Researcher: The target is galectin-related protein: MAGSVADSDAVVKLDDGHLNNSLGSPVQADVYFPRLIVPFCGHIKGGMRPGKKVLVMGIVDLNPESFAISLTCGDSEDPPADVAIELKAVFTDRQLLRNSCISGERGEEQSAIPYFPFIPDQPFRVEILCEHPRFRVFVDGHQLFDFYHRIQTLSAIDTIKINGDLQITKLG

The starting nanobody is: QLQLVESGGGLVQAGGSLRLSCTASGSVYSMGWFRQGPGKEREFVAYIWIKDGITYYADSVKGRFTISRDNAKNTLYLQMNSLKSEDTAVYYCAAKGTDLSGPLVWGKGTRVTVSS

Co-folded model of the target and the binder:
């Protein structure tokens, strides 16, 4: 991907100068690179659909409090975009919380997991697999939970947002 | 490349005990045990963070199984007490290696059969 030389606007080459709003999309031809800067907002081409998998690889910060990975319907702030699923890792009590937010109202939060897989200062691999009835969420290759769809128009779920105490190393 | 070798499986009577071992060939951040019973999907059993020793257990094994580690030998243990027929499975060791980008590494498994 990108080297360390280009900044977000110098690009005019391989991307539109701000790659963190796009999952792997080149913007321009001359030089440069995607930058995977948190907070990140990217587009899922075609939205989610059964069989589609989203990959997030990163490194947890050294002294983390929390981070979140969300799949949303667009990136509107006003009105706020619907959130199909937000995965929130909370390090103080080792919870991995999942919820939705539809028309400004949060749904029932789920928290059951067999173990908390995120370790400060260490890498991780999160995969979100979309199936007909649910998302299946894997960390480091092992499924930790599923989350039944609360937004049924899967193709509308076309945005990934990543924020908090991590560095992103790869998206796919 | 991280390798995990399990041992200690076998045939045991219900109510009995067995200890599984898993030796890692390299540095790991965390290790755990999973199992796959006949006709079932692989399920979580127990897990340990190497640095701070924090452990997790599946509800079905709490109070009966104990996960532990000998750091000097780079070896993970699972002490299984009060075994039930439902514990019959292939037990897999898994680890998150210090290789930055990979999924969990798995051993080839060791079979435990609990007879009545």
């Amino acid at each position: 991907m990108a080297g360390s030389v280009a900044d977000s606007d110098a690009v005019v080459k391989l991307d539109d100068g701000h790659l963190n709003n796009s999952l792997g999309s080149p913007v321009q031809a001359d030089v440069y690179f995607p930058r995977l800067i948190v907070p990140f907002c990217g587009h899922i081409k075609g939205g989610m659909r059964p069989g589609k998998k989203v990959l997030v690889m990163g490194i947890v910060d050294l002294n983390p409090e929390s981070f979140a990975i969300s799949l949303t319907c667009g990136d509107s702030e006003d009105p706020p975009a619907d959130v199909a699923i937000e995965l929130k890792a909370v390090f103080t009590d080792r919870q991995l919380l999942r919820n939705s937010c539809i028309s400004g109202e949060r749904g029932e939060e789920q928290s059951a997991i067999p173990y908390f897989p995120f370790i400060p200062d260490q890498p991780f691999r999160v995969e979100i697999l979309c199936e007909h009835p649910r998302f299946r969420v894997f960390v480091d290759g092992h499924q930790l939970f599923d989350f039944y769809h609360r937004i049924q128009t899967l193709s509308a779920i076309d945005t990934i947002k990543i924020n908090g105490d991590l560095q992103i190393t790869k998206l796919g | 490349q991280l390798q995990l070798v399990e041992s200690g499986g076998g045939l045991v009577q219900a109510g009995g005990s067995l200890r599984l071992s898993c030796t890692a060939s390299g540095s790991v951040y965390s290790m755990g045990w999973f199992r796959q019973g006949p006709g079932k999907e692989r399920e979580f059993v127990a897990y340990i963070w190497i640095k701070d020793g924090i452990t997790y257990y599946a509800d079905s094994v709490k109070g009966r199984f104990t996960i532990s580690r000998d750091n000097a030998k780079n070896t993970l243990y699972l002490q299984m007490n009060s075994l039930k027929s439902e514990d019959t499975a292939v037990y897999y060791c898994a680890a998150k290696g210090t290789d930055l980008s990979g999924p969990l590494v798995w051993g080839k498994g060791t079979r435990v059969t609990v007879s009545s």

Modeller: All the structures and binding outcomes here are computed predictions, not measurements.

Researcher: The first round is Y29L, in the binder's CDR1 loop, numbering each chain sequentially. What happens?

Modeller: Predicted affinity rises sharply, and this variant becomes the parent, the design that further mutations build on. The tyrosine lay against target Q122 and P123; leucine keeps Q122 and trades P123 for I119. A smaller aliphatic side chain may fit better beside that hydrophobic isoleucine.

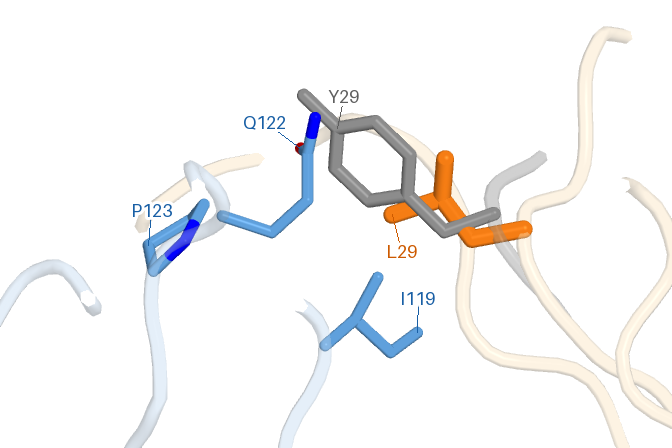
Y29L beside target I119, Q122 and P123, with the old side chain gray, the new one orange and target residues blue. In every panel, a dashed line is a polar contact in that particular model; a bond that most other predictions lack is treated as absent in the text.

Researcher: And S30Y, next door?

Modeller: It scores far below the parent. Serine only grazes target I119, and with tyrosine the binder cannot be placed reliably. There may be too little room for a ring.

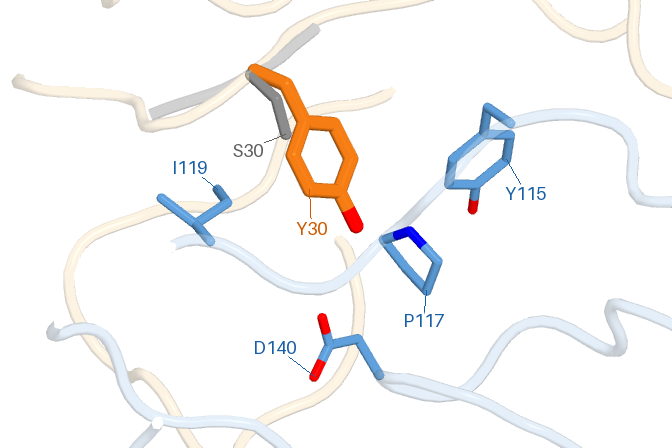
S30Y laid onto the parent's pose, with target Y115, P117, I119 and D140.

Researcher: What about Y56S, at the edge of CDR2?

Modeller: Predicted binding is greatly reduced. The tyrosine rests on target Y115, whereas the serine variant docks differently, with position 56 against target T169. The ring probably helps hold the original orientation.

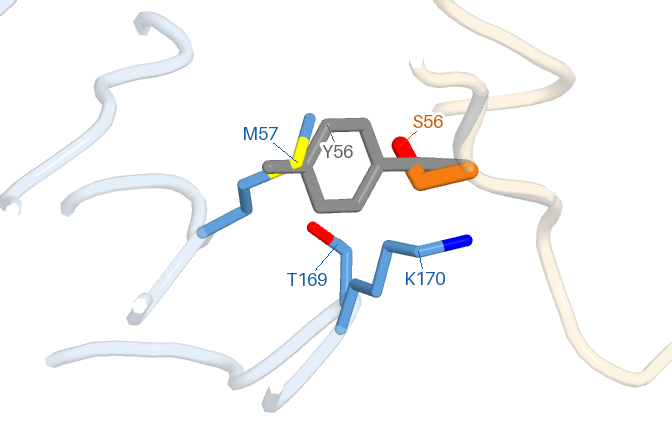
Y56S with the parent binder laid onto the new pose, near target M57, T169 and K170.

Researcher: How does K96L, in CDR3, fare?

Modeller: The calculation strongly disfavors it. Lysine donates a hydrogen bond to the backbone of target P123 and lies against target D140, forming a salt bridge. Leucine can make neither polar interaction, which may be why no dependable complex emerges.

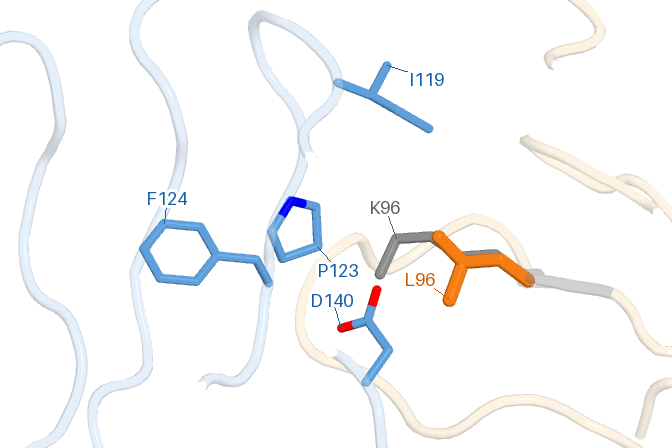
K96L laid onto the parent's pose, with target I119, P123, F124 and D140.

Researcher: Back in CDR1, what does L29F do?

Modeller: It comes out far behind in the prediction. Leucine sits against target I119 and Q122, while phenylalanine leaves the binding mode uncertain. Both are hydrophobic, so size or shape seems to matter.

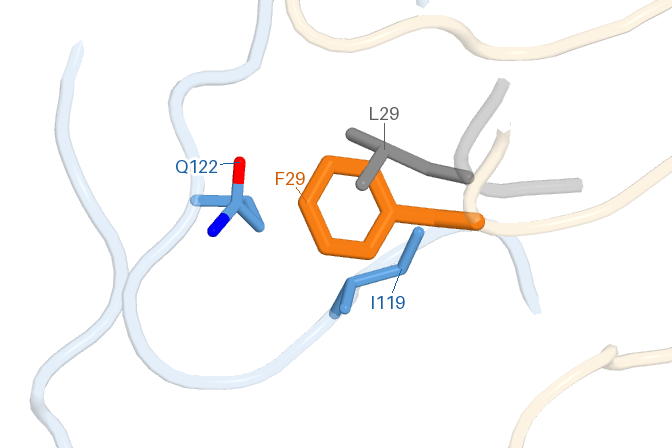
L29F with target I119 and Q122.

Researcher: What is the result for Y56Q?

Modeller: Predicted affinity falls steeply, and no clear arrangement emerges. Glutamine is longer than serine, but its flexible, polar side chain is presumably a poor substitute for a flat ring against target Y115.

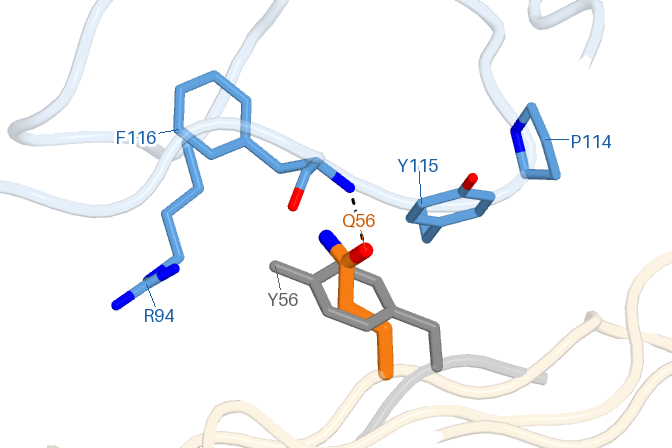
Y56Q with target R94, P114, Y115 and F116.

Researcher: And K96N?

Modeller: That scores far below the parent, with the binder's placement in doubt. Asparagine can form hydrogen bonds, but it has no charge to pair with target D140 and is probably too short to reach the target's P123 backbone.

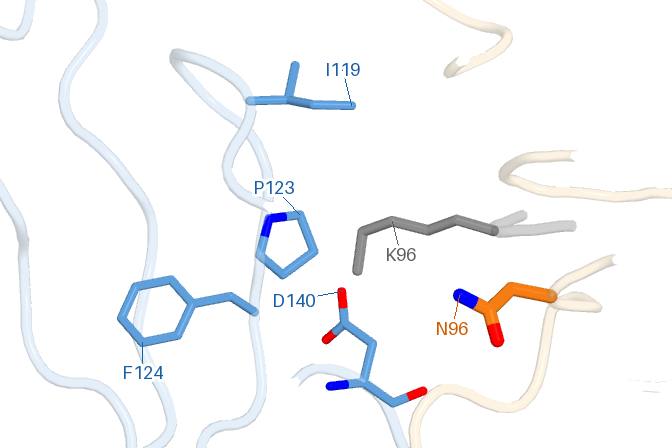
K96N with target I119, P123, F124 and D140.

Researcher: How about K96W?

Modeller: Predicted binding is much reduced, and there is no trustworthy structure to inspect. Tryptophan offers plenty of surface, but bulk apparently cannot replace lysine's salt bridge and backbone hydrogen bond.

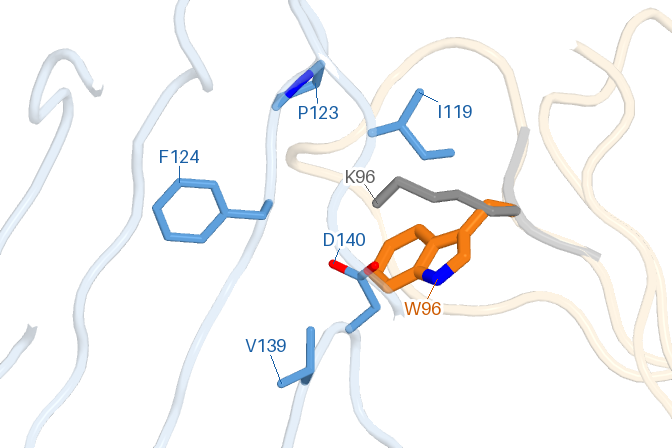
K96W laid onto the parent's pose, with target I119, P123, F124, V139 and D140.

Researcher: What comes of Y56F?

Modeller: It comes out ahead in the prediction and joins Y29L in the parent. Where tyrosine touched target Y115, phenylalanine also meets R94 and F116. Removing the hydroxyl may let the ring settle more closely into this patch. The gain comes even though binder L29 loses its contact with target I119, and binder D52 its salt bridge to target R94.

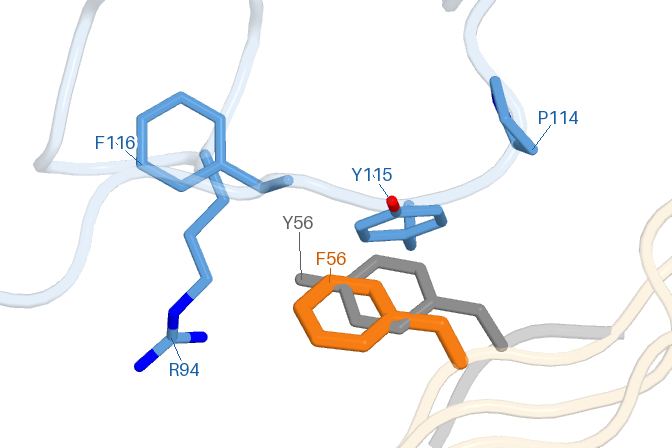
Y56F with target R94, P114, Y115 and F116.

Researcher: On that parent, what does S30I do?

Modeller: Predicted affinity falls a long way. Serine's light brush with target I119 gives way to an unresolved binding mode. As with tyrosine, a larger side chain may crowd this spot, though the contacts do not establish that.

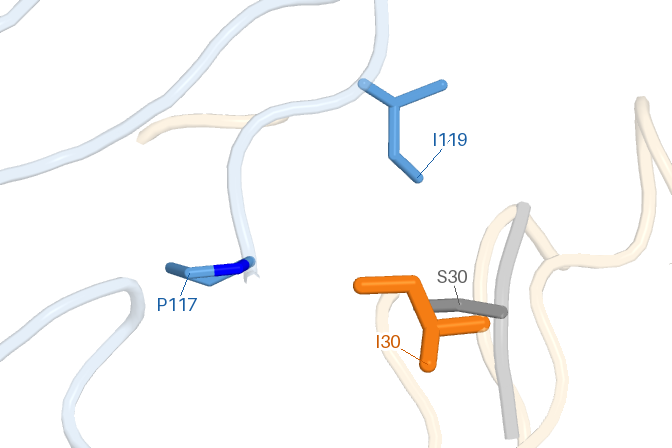
S30I laid onto the parent's pose, with target P117 and I119.

Researcher: And K96G?

Modeller: It is heavily disfavored by the calculation, with no reliable docking. Glycine removes the side chain that linked to target P123 and D140. Since small, large, polar and hydrophobic replacements all fare badly, lysine's combination of reach and charge is probably what counts.

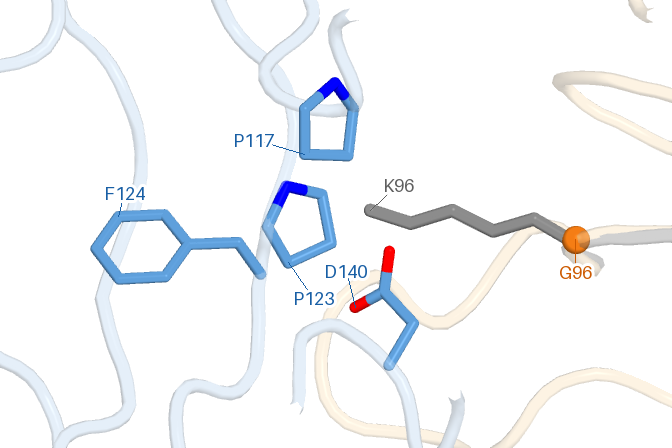
K96G laid onto the parent's pose, with target P117, P123, F124 and D140.

Researcher: Where does F56L land?

Modeller: It scores far below the parent. The binder shifts to another orientation, with position 56 leaving target R94, Y115 and F116 for M57 and T169. Hydrophobicity without a ring appears insufficient here.

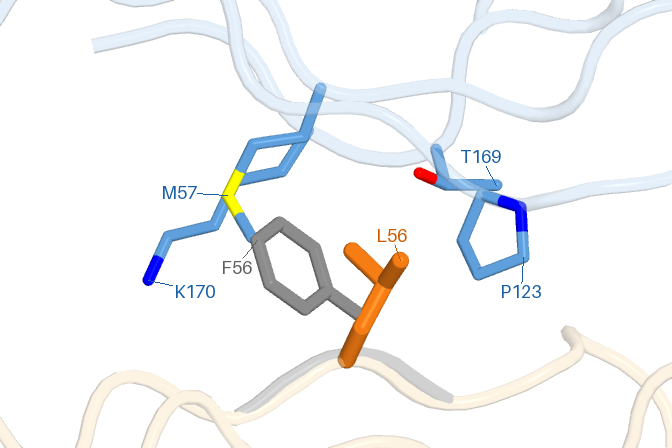
F56L with the parent binder laid onto the new pose, near target M57, P123, T169 and K170.

Researcher: What about I54T, in CDR2?

Modeller: Predicted binding is sharply reduced. Isoleucine leans on target R94, and threonine keeps that contact while adding a hydrogen bond to it, so the contacts do not explain the drop. Perhaps nonpolar surface against the arginine is worth more than a bond that competes with water.

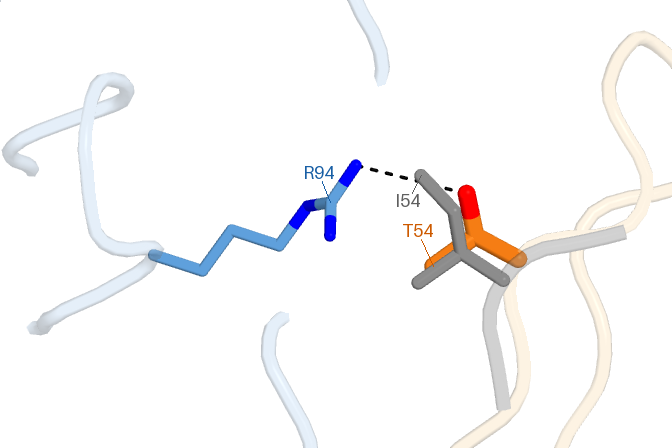
I54T with target R94.

Researcher: How does P103E, in CDR3, turn out?

Modeller: Predicted affinity rises, and the mutation is carried forward. Proline only skimmed target R125, D140 and G141. Glutamate forms a salt bridge with R125, and binder L104 gains a contact with target H142. These gains seem to outweigh any repulsion from the target's nearby E127.

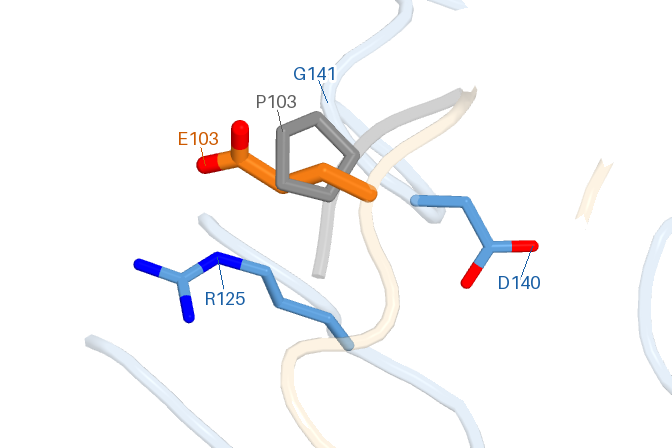
P103E with target R125, D140 and G141.

Researcher: What does F56M give?

Modeller: It comes out far behind in the prediction. Of the ring's target partners, methionine keeps F116 but loses R94 and Y115. Binder W49 also loses its contacts with target F116 and F118, including the hydrogen bond to the F116 backbone. This suggests that the ring at 56 supports its neighbor too.

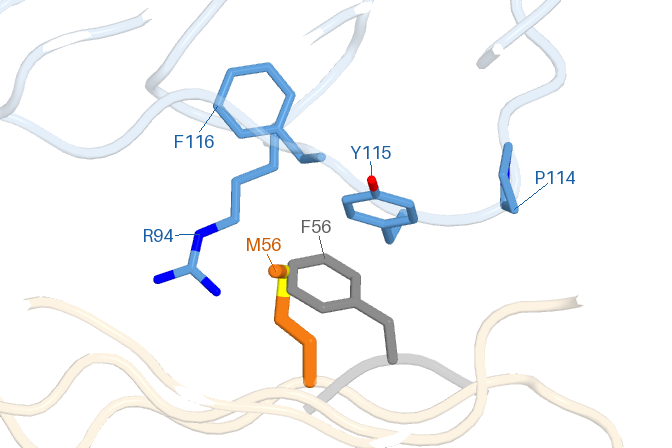
F56M with target R94, P114, Y115 and F116.

Researcher: And L29W?

Modeller: The calculation disfavors it by a wide margin. Tryptophan keeps leucine's contact with target Q122 and adds P123, while binder E103 now touches target D140. However, binder W49, L100 and L104 lose their packing against target R94, P123 and D140, respectively. The large ring may win local contact at the expense of the wider fit.

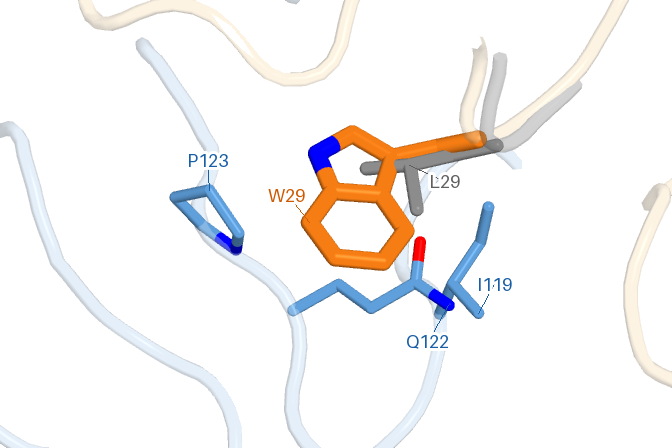
L29W with target I119, Q122 and P123.

Researcher: Which design is best overall?

Modeller: Y29L+Y56F+P103E, which scores far above the start and has a confidently predicted interface. Its sequence is: QLQLVESGGGLVQAGGSLRLSCTASGSVLSMGWFRQGPGKEREFVAYIWIKDGITFYADSVKGRFTISRDNAKNTLYLQMNSLKSEDTAVYYCAAKGTDLSGELVWGKGTRVTVSS

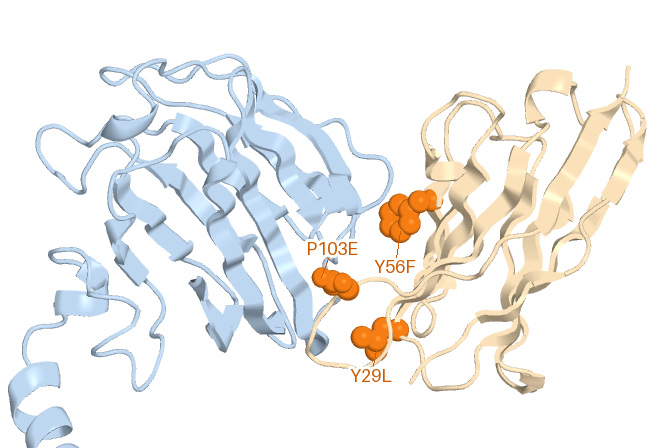
The whole final complex, with the target pale blue, the binder pale orange and the side chains of Y29L+Y56F+P103E as orange spheres.

Researcher: So what does this target want from a binder?

Modeller: The predictions favor aromatic side chains against the target loop from P114 to P120. Binder F34, F44, Y47 and F56 gather around target Y115, while binder W49 lies along the loop and hydrogen bonds to its backbone at F116. Of these, only position 56 is varied, and it prefers phenylalanine, then tyrosine. Nearby, binder I54 offers nonpolar surface to target R94.

In CDR3, they favor complementary charges: lysine at 96 for target D140 and the P123 backbone, and glutamate at 103 for target R125. Binder L100 covers target P123, and binder L104 pairs its backbone with that of target D140. In CDR1, they favor leucine at 29 and a small serine at 30.

The predictions argue against aromatic rings at binder position 29, bulk at 30, threonine at 54, losing the ring at 56 and replacing the lysine at 96. They also favor judging the interface as a whole, since an added contact or hydrogen bond can accompany much lower predicted affinity.